A glutamine sits on a helix among leucines and valines in the target, a RidA family protein from a SAR202 cluster bacterium. The binder is a nanobody (VHH) of 116 residues. However believable they seem, all structures and binding outcomes here are computed, not measured.

Target sequence: MGSLLARHERQSRKTGLRCRPGGCGLRRKLGGKGDAAAQTRQALQNIGLVLVGAGADFSNVVEFTTYVVGRSSIQGNIDSRGDVYPHMYPDGDFPPSTLLVVAGLVSEDYLVEIKAMAALP

Starting binder: EVQLVESGGGLVQAGGSLRLFCAASGFTFSSYGMAWLRQAPGKRREWVALILDDGSTYYADSVKDRFTISRDNAKNTVSLQMNSLKPEDTAIYFCARWRLVAITLWGQGTQVTVSS

Computed backbone of the complex, before any changes:
């Protein structure tokens, strides 16, 4: 009777994924030292792999938060996202995304960190 | 036609070994990553191993140090060497093509059954 309204209010099974180019629990070596575009690609690849492992894909992502080190990393991140987003979202239906410029990340070699929140079925 | 064909599955006793093969055709194999995934009865599909076009390899924790993914770009094949097999490794194993950030092509799968 009220179950349809309950589904509209929120999803109860969300998982936050925080991925660096060399991290995300995948034990990957850092690729693209000094290269924000390459690091963005690797971070998104890591998210994609973790999603597949959970029986999901990028259509389950409800939001992204991107951290880049220094304003000089913004263009590389934008360019790389422009290259890969069509493969992740062929219909152009992207989740909300926020980009923040930070002074640094946990390792001095990291220029990019991407957090994704996914709603699992 | 673009396709992936798995082979090498079968019945094996616990503690044994098995090697799976995946033959790729219809695309430029050396430009793509390749992955193995598996699905046990009543379970979600889970990733097992990934090998990127640059040769970098990644493994699920449950198979690390027991399984080895490798590729032969001259023969357009990817393989999975599975050692020290356990009954919980019983599943249909799928070969998959990885492009950029996602799987873009699946094989039909090959059954691996590990008996105790």
């Amino acid at each position: 009777m009220g179950s349809l309204l309950a589904r509209h209010e929120r999803q109860s099974r969300k998982t936050g994924l925080r991925c660096r180019p060399g991290g995300c629990g995948l034990r990957r070596k850092l690729g693209g030292k000094g290269d924000a575009a390459a690091q963005t690609r690797q971070a998104l690849q890591n998210i994609g792999l973790v999603l597949v492992g959970a029986g999901a894909d990028f259509s389950n992502v409800v939001e992204f938060t991107t951290y880049v080190v220094g304003r000089s990393s913004i263009q590389g991140n934008i360019d790389s996202r422009g290259d890969v987003y069509p493969h992740m979202y062929p219909d152009g239906d992207f989740p909300p995304s926020t980009l923040l410029v930070v002074a640094g990340l946990v390792s001095e070699d990291y220029l990019v960190e991407i957090k994704a929140m996914a709603a699992l079925p | 036609e673009v396709q992936l064909v798995e082979s090498g599955g079968g019945l094996v006793q616990a503690g044994g070994s098995l090697r799976l093969f995946c033959a790729a055709s219809g695309f430029t194999f050396s430009s793509y990553g390749m992955a193995w995934l598996r699905q046990a009865p009543g379970k979600r599909r889970e990733w097992v191993a990934l090998i990127l076009d640059d040769g970098s390899t990644y493994y699920a924790d449950s198979v690390k140090d027991r399984f080895t993914i490798s590729r032969d770009n001259a023969k357009n094949t990817v393989s999975l060497q599975m050692n020290s097999l356990k009954p919980e490794d019983t599943a249909i194993y799928f070969c998959a093509r990885w492009r950029l950030v996602a799987i873009t092509l699946w094989g039909q799968g090959t059954q691996v059954t590990v008996s105790s």

Numbering runs sequentially along each chain, not by an antibody scheme. Every mutation is in the binder and is made on the running best, initially the starting design.

## Mutant 1

Will R99K with V101L, both in CDR3, let the binder engage the target more strongly?

Result: No, less strongly, by prediction. Lysine keeps the positive charge and leucine enlarges a hydrophobic side chain. Neither this mutant nor the starting design settles into a reliable pose, so contacts cannot explain the drop. The starting design stays.

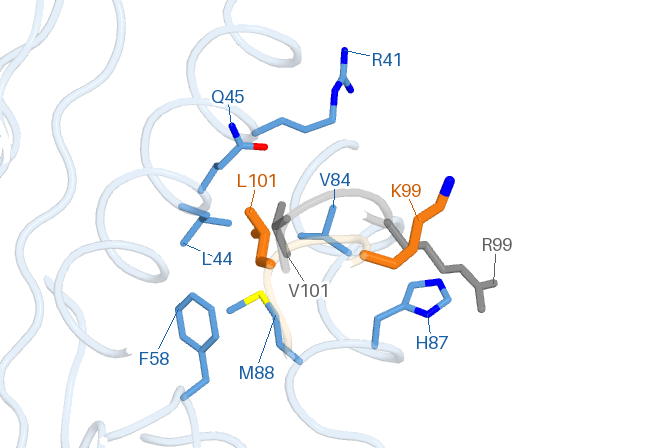
V101L and R99K with target residues including L44, F58 and H87, with old side chains gray, new ones orange and target residues blue. These views use one predicted model apiece and draw its polar contacts as dashes; only those that persist from model to model count as bonds in the text.

## Mutant 2

Is Y58Q in CDR2, together with V101P, expected to increase affinity?

Result: Yes, an increase is expected. A well-defined pose appears. Binder Q58 hydrogen-bonds to target Q45, while P101 rests against target L44, Q45, F58, V84 and M88. Proline's nonpolar ring suits this largely hydrophobic patch and may also stiffen CDR3, though the two mutations share the credit here. Both are carried forward.

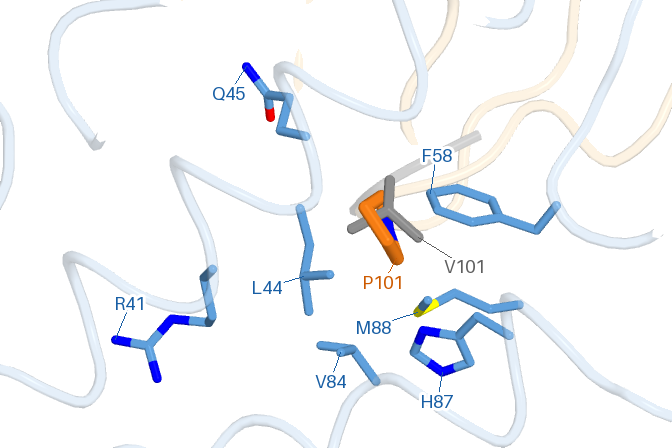
V101P with target L44, Q45, F58, V84 and M88.

## Mutant 3

Is the P101S mutant predicted to be better, worse or a tie?

Result: Worse, by a wide margin. Serine replaces the ring lying on the hydrophobic patch with a small polar group and frees the backbone. Either change could explain why the pose is no longer dependable.

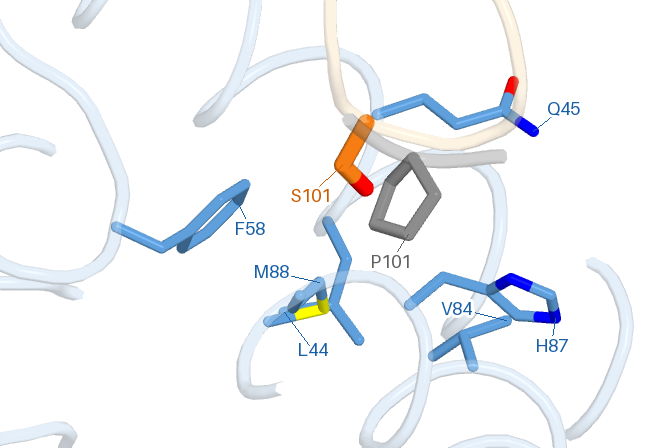
P101S with target L44, F58, V84 and M88.

## Mutant 4

Can the R99F mutant out-bind the running best?

Result: No, it is predicted to fall far short. Binder R99 lies against target H87, but with phenylalanine no convincing pose emerges. Aromatic rings can stack on histidine, yet this rigid one may not fit where a flexible chain does.

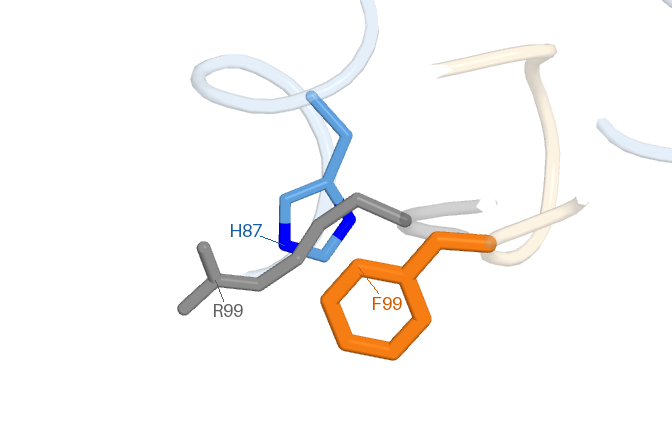
R99F with target H87.

## Mutant 5

Could R99A with L100S weaken the interaction?

Result: Unlikely; predicted binding stays similar. Binder A99 still touches target H87 and adds a backbone hydrogen bond to it, suggesting that arginine's charge is dispensable. At CDR3 position 100, serine trades leucine's packing on target R41 and Q45 for a hydrogen bond to Q45, keeping the backbone bond to H87. Neither mutation is adopted.

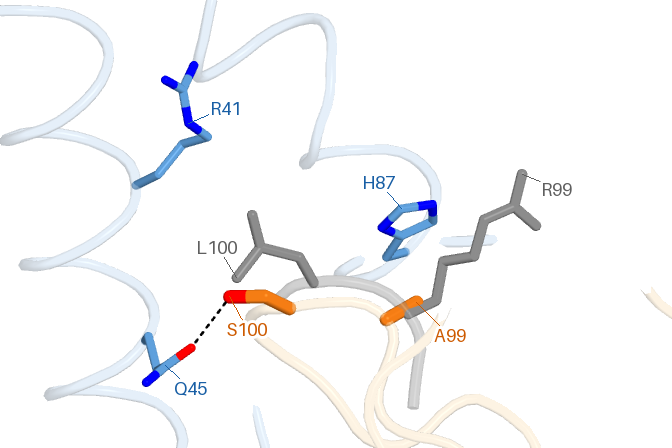
L100S and R99A with target R41, Q45 and H87.

## Mutant 6

Should Q58H with P101V be avoided?

Result: Yes, predicted binding drops. Binder H58 loses glutamine's hydrogen bond to target Q45, while V101 touches the same residues as proline. The pose shifts: binder L50 gains packing on target L49 and binder L100 a backbone bond to Q45, but binder R44, W47 and L100 lose packing on target G53, L49 and R41, respectively. Either mutation could be responsible.

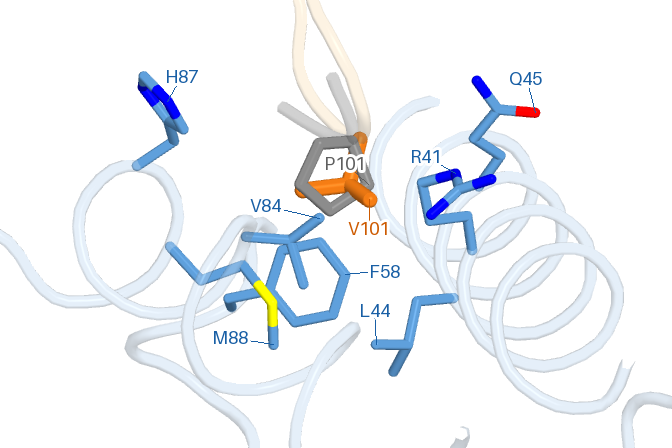
P101V with target L44, Q45, F58, V84 and M88.

## Mutant 7

Will L50G in CDR2, with L100S, let the binder engage the target more strongly?

Result: No, about as strongly, by prediction. Binder L50 only grazes target Q45, and glycine only grazes target L26. S100 again swaps packing for a hydrogen bond to Q45. In a shifted pose, binder Q58 meets target L26 and R27 and bonds to the R27 backbone. Gains and losses may cancel, and the running best stays.

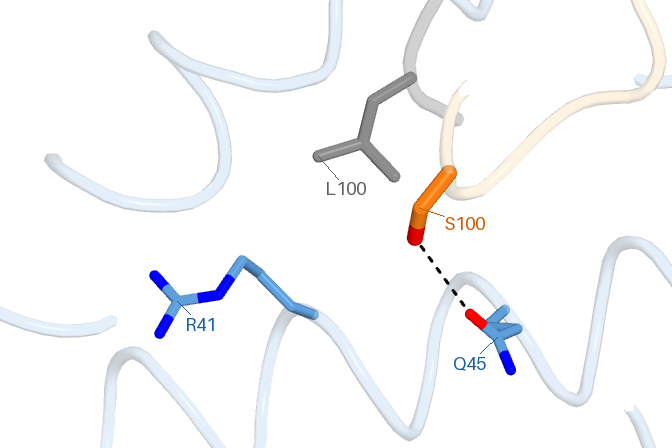
L100S with target R41 and Q45.

## Mutant 8

Is Q58L with R99P expected to increase affinity?

Result: No; a large decrease is expected. No reliable pose remains. Leucine cannot make glutamine's hydrogen bond to target Q45, and a proline at 99 could distort the loop beside target H87. The two effects cannot be separated.

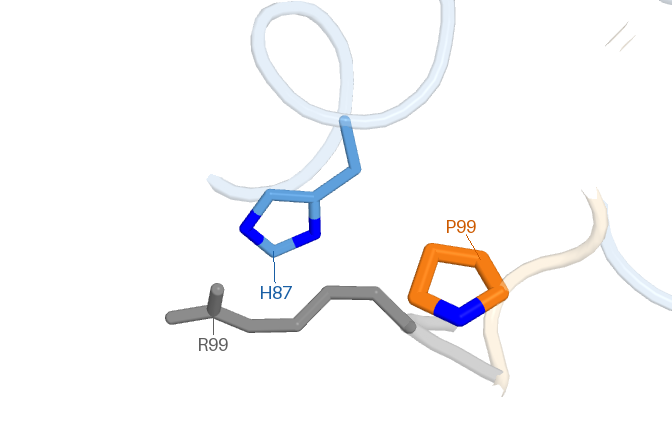
R99P with target H87, the mutant laid onto the earlier design's pose.

## Mutant 9

Does W98Q with P101Y, both in CDR3, come out better, worse or tied in prediction?

Result: Much worse. Binder W98 lies on target Q45 and L49, a surface that glutamine would cover less fully, and tyrosine may be too large for proline's place. With both changes, the binder's placement becomes uncertain.

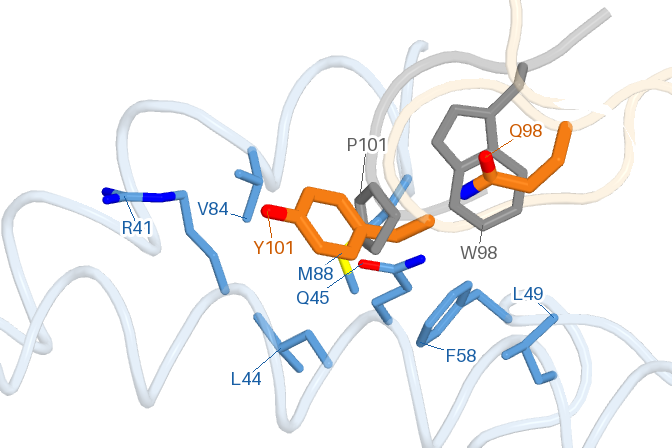
P101Y and W98Q with target Q45, L49, F58 and M88.

## Mutant 10

Can the mutant carrying R99L and P101F out-bind the running best?

Result: No, it falls far short in prediction. The pose that sets binder R99 against target H87 and P101 against the hydrophobic patch no longer holds. Phenylalanine is hydrophobic too, but perhaps the wrong shape; this pair alone cannot assign blame.

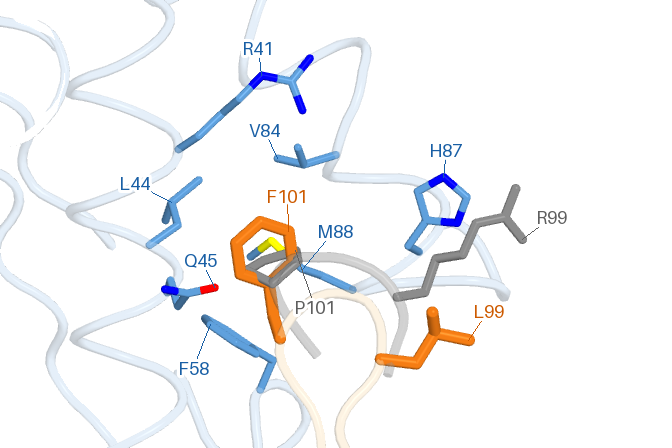
P101F and R99L with target L44, F58, H87 and M88.

## Mutant 11

Could L52N in CDR2, with R99L, weaken the interaction?

Result: Unlikely; the pair is predicted to strengthen it. Binder L99 packs on target H87 as arginine did, neither residue at binder position 52 keeps a steady contact, and W98 loses its packing on target L49. These contacts do not explain the gain, but leucine's fit at 99 points to P101F as the likelier problem in mutant 10. Both mutations are carried forward.

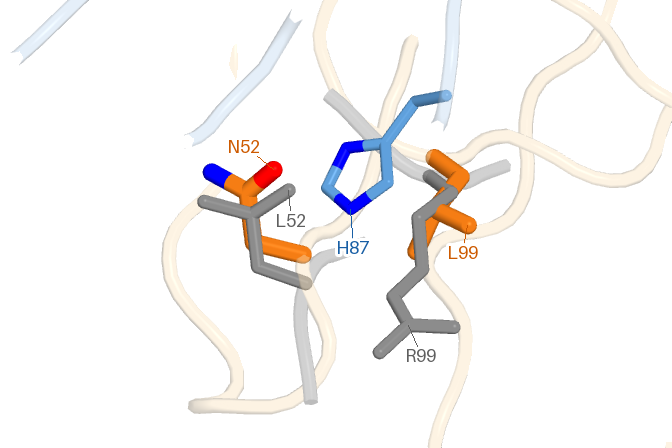
R99L and L52N with target H87.

## Mutant 12

Should P101V on its own be avoided?

Result: Yes, predicted binding drops sharply. The pose becomes unreliable. Valine could reach the same target residues as proline in mutant 6, so hydrophobic contact seems insufficient. Proline's hold on the backbone may matter as well.

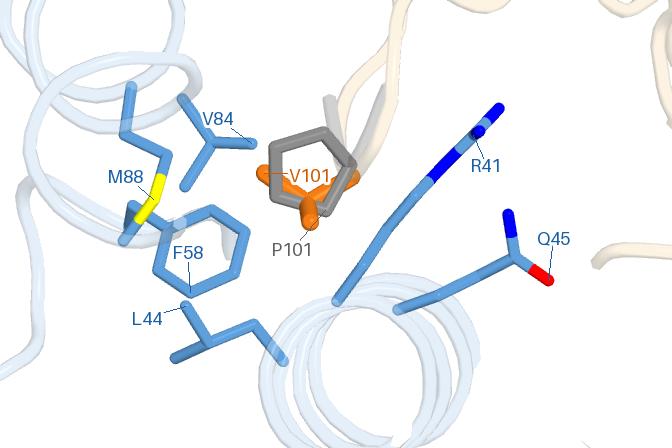
P101V with target L44, F58, V84 and M88.

## Mutant 13

Will L100M with P101T let the binder engage the target more strongly?

Result: No, far less strongly, by prediction. The binder finds no clear placement. Methionine is more flexible than the leucine lying on target R41 and Q45, and threonine brings a hydroxyl to the hydrophobic patch. Since position 100 has tolerated serine, losing proline is the likelier cause.

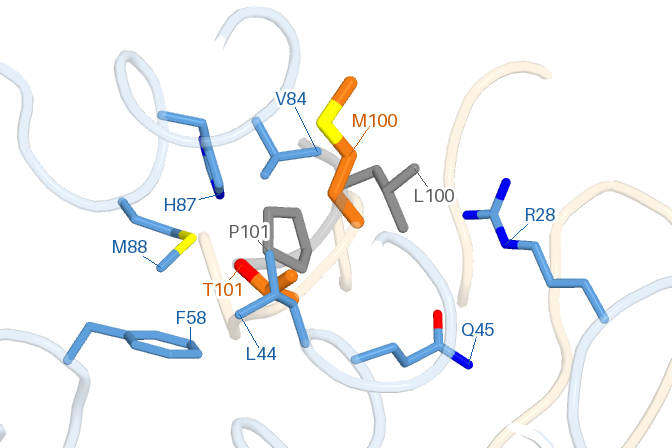
P101T and L100M with target L44, Q45, F58 and H87.

## Mutant 14

Is P101K with I103W, both in CDR3, expected to increase affinity?

Result: No; a steep decrease is expected. Lysine brings charge to proline's nonpolar surroundings, and tryptophan adds bulk where isoleucine just brushes target V52. Either might account for the loss of a dependable pose.

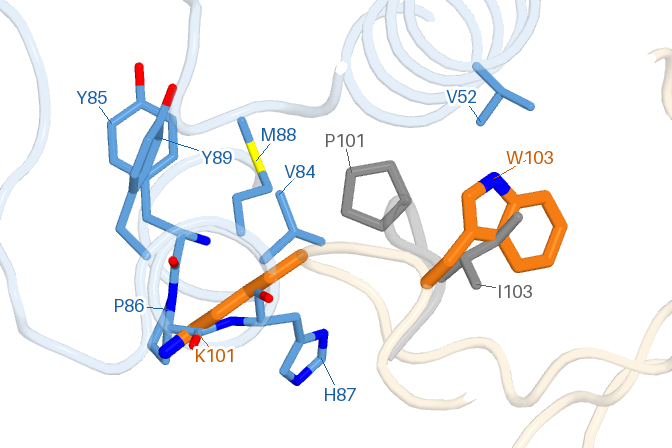
P101K and I103W with target V52, V84, H87 and M88, the mutant laid onto the earlier design's pose.

## Mutant 15

Is the I103A mutant predicted to be better, worse or a tie?

Result: Better. Alanine, like isoleucine, only brushes target V52, but the pose shifts. Binder L37 now packs on V52, and binder N52 and Q58 gain hydrogen bonds to target Q45 and Q42, respectively. Binder R44 and R45 give up packing on target G53 and V52. The smaller side chain may let the binder reseat itself, and I103A is carried forward.

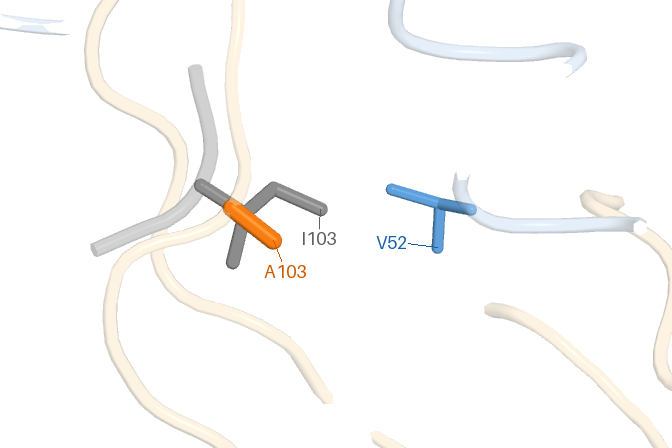
I103A with target V52.

## Mutant 16

Can the mutant carrying W98N and P101M out-bind the running best?

Result: No, it is predicted to fall far short. Binder W98 by now hydrogen-bonds to target Q45 and packs on Q45, G48, L49 and V52. Asparagine is too small to span that surface, and methionine lacks proline's rigidity. Either could be why no firm pose survives.

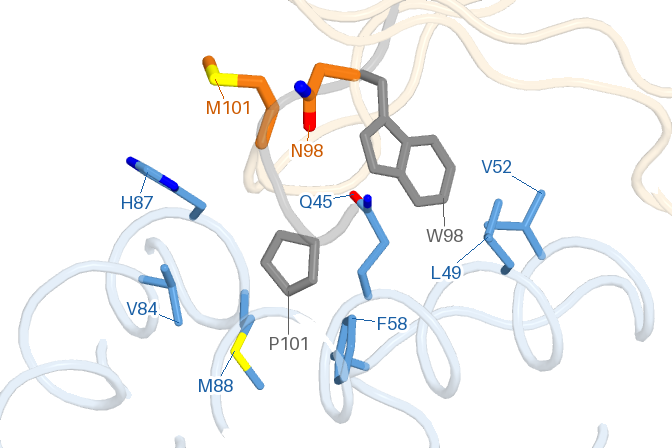
P101M and W98N with target Q45, L49, V52 and F58, the mutant laid onto the earlier design's pose.

## Mutant 17

Could W98V weaken the interaction?

Result: Yes, it likely weakens it greatly, by prediction. This mutation alone leaves the pose uncertain. Valine is hydrophobic but offers neither a hydrogen-bond donor for target Q45 nor a broad face to lie over target G48, where the helix has no side chain.

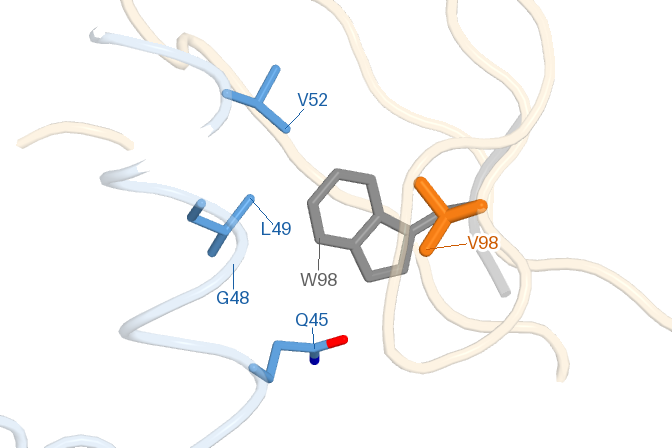
W98V with target Q45, G48, L49 and V52, the mutant laid onto the earlier design's pose.

## Mutant 18

Should S56T in CDR2, with A102T in CDR3, be avoided?

Result: No, the pair boosts predicted binding. Binder position 56 has no steady contact before or after, and T102 packs on target F58 as alanine did. Binder E46 gains a backbone-to-backbone hydrogen bond with target G53, while P101 loses contact with target Q45 and V84. The new bond may help, but neither mutation can be credited alone. Both are kept.

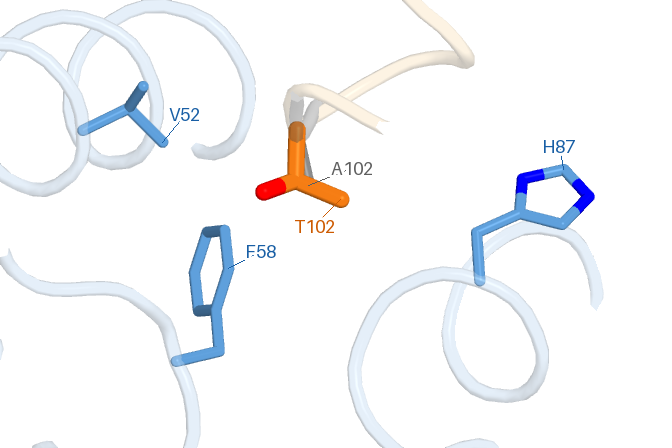
A102T with target V52, F58 and H87.

## What the target wants

Mutant 18 is the best design overall, with a well-defined modelled interface and far better predicted binding than the start. It carries L52N, S56T, Y58Q, R99L, V101P, A102T and I103A.

Final binder: EVQLVESGGGLVQAGGSLRLFCAASGFTFSSYGMAWLRQAPGKRREWVALINDDGTTQYADSVKDRFTISRDNAKNTVSLQMNSLKPEDTAIYFCARWLLPTATLWGQGTQVTVSS

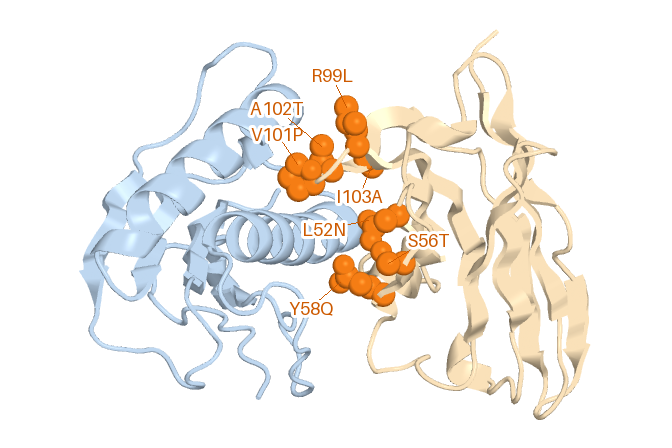
The final complex, with the target pale blue, the binder pale orange and side chains that differ from the start as orange spheres.

The predictions favor an interface carried by CDR3. They call most clearly for proline at binder position 101, against target L44, F58 and M88, and tryptophan at 98, over target G48, L49 and V52 with a hydrogen bond to Q45. Position 99 accepts leucine, arginine or alanine beside target H87. Position 100 takes leucine or serine, both bonding to H87 through the backbone. Threonine or alanine fits at 102 against target F58, and alanine is preferred to isoleucine at 103.

In CDR2, the favored design offers amides to the target's amides: binder N52 bonds to target Q45, and binder Q58 to target Q42, Q45 and N46, although neither mutation is tested alone. Binder W47 and L50 cover target L49, framework L37 and W106 cover target V52, and binder R45 and E46 bond to the target backbone at V52 and G53.

The predictions argue against replacing binder P101, even with another hydrophobic residue, against shrinking W98, and against phenylalanine at 99. Less directly, they also discourage giving up the glutamine at binder position 58.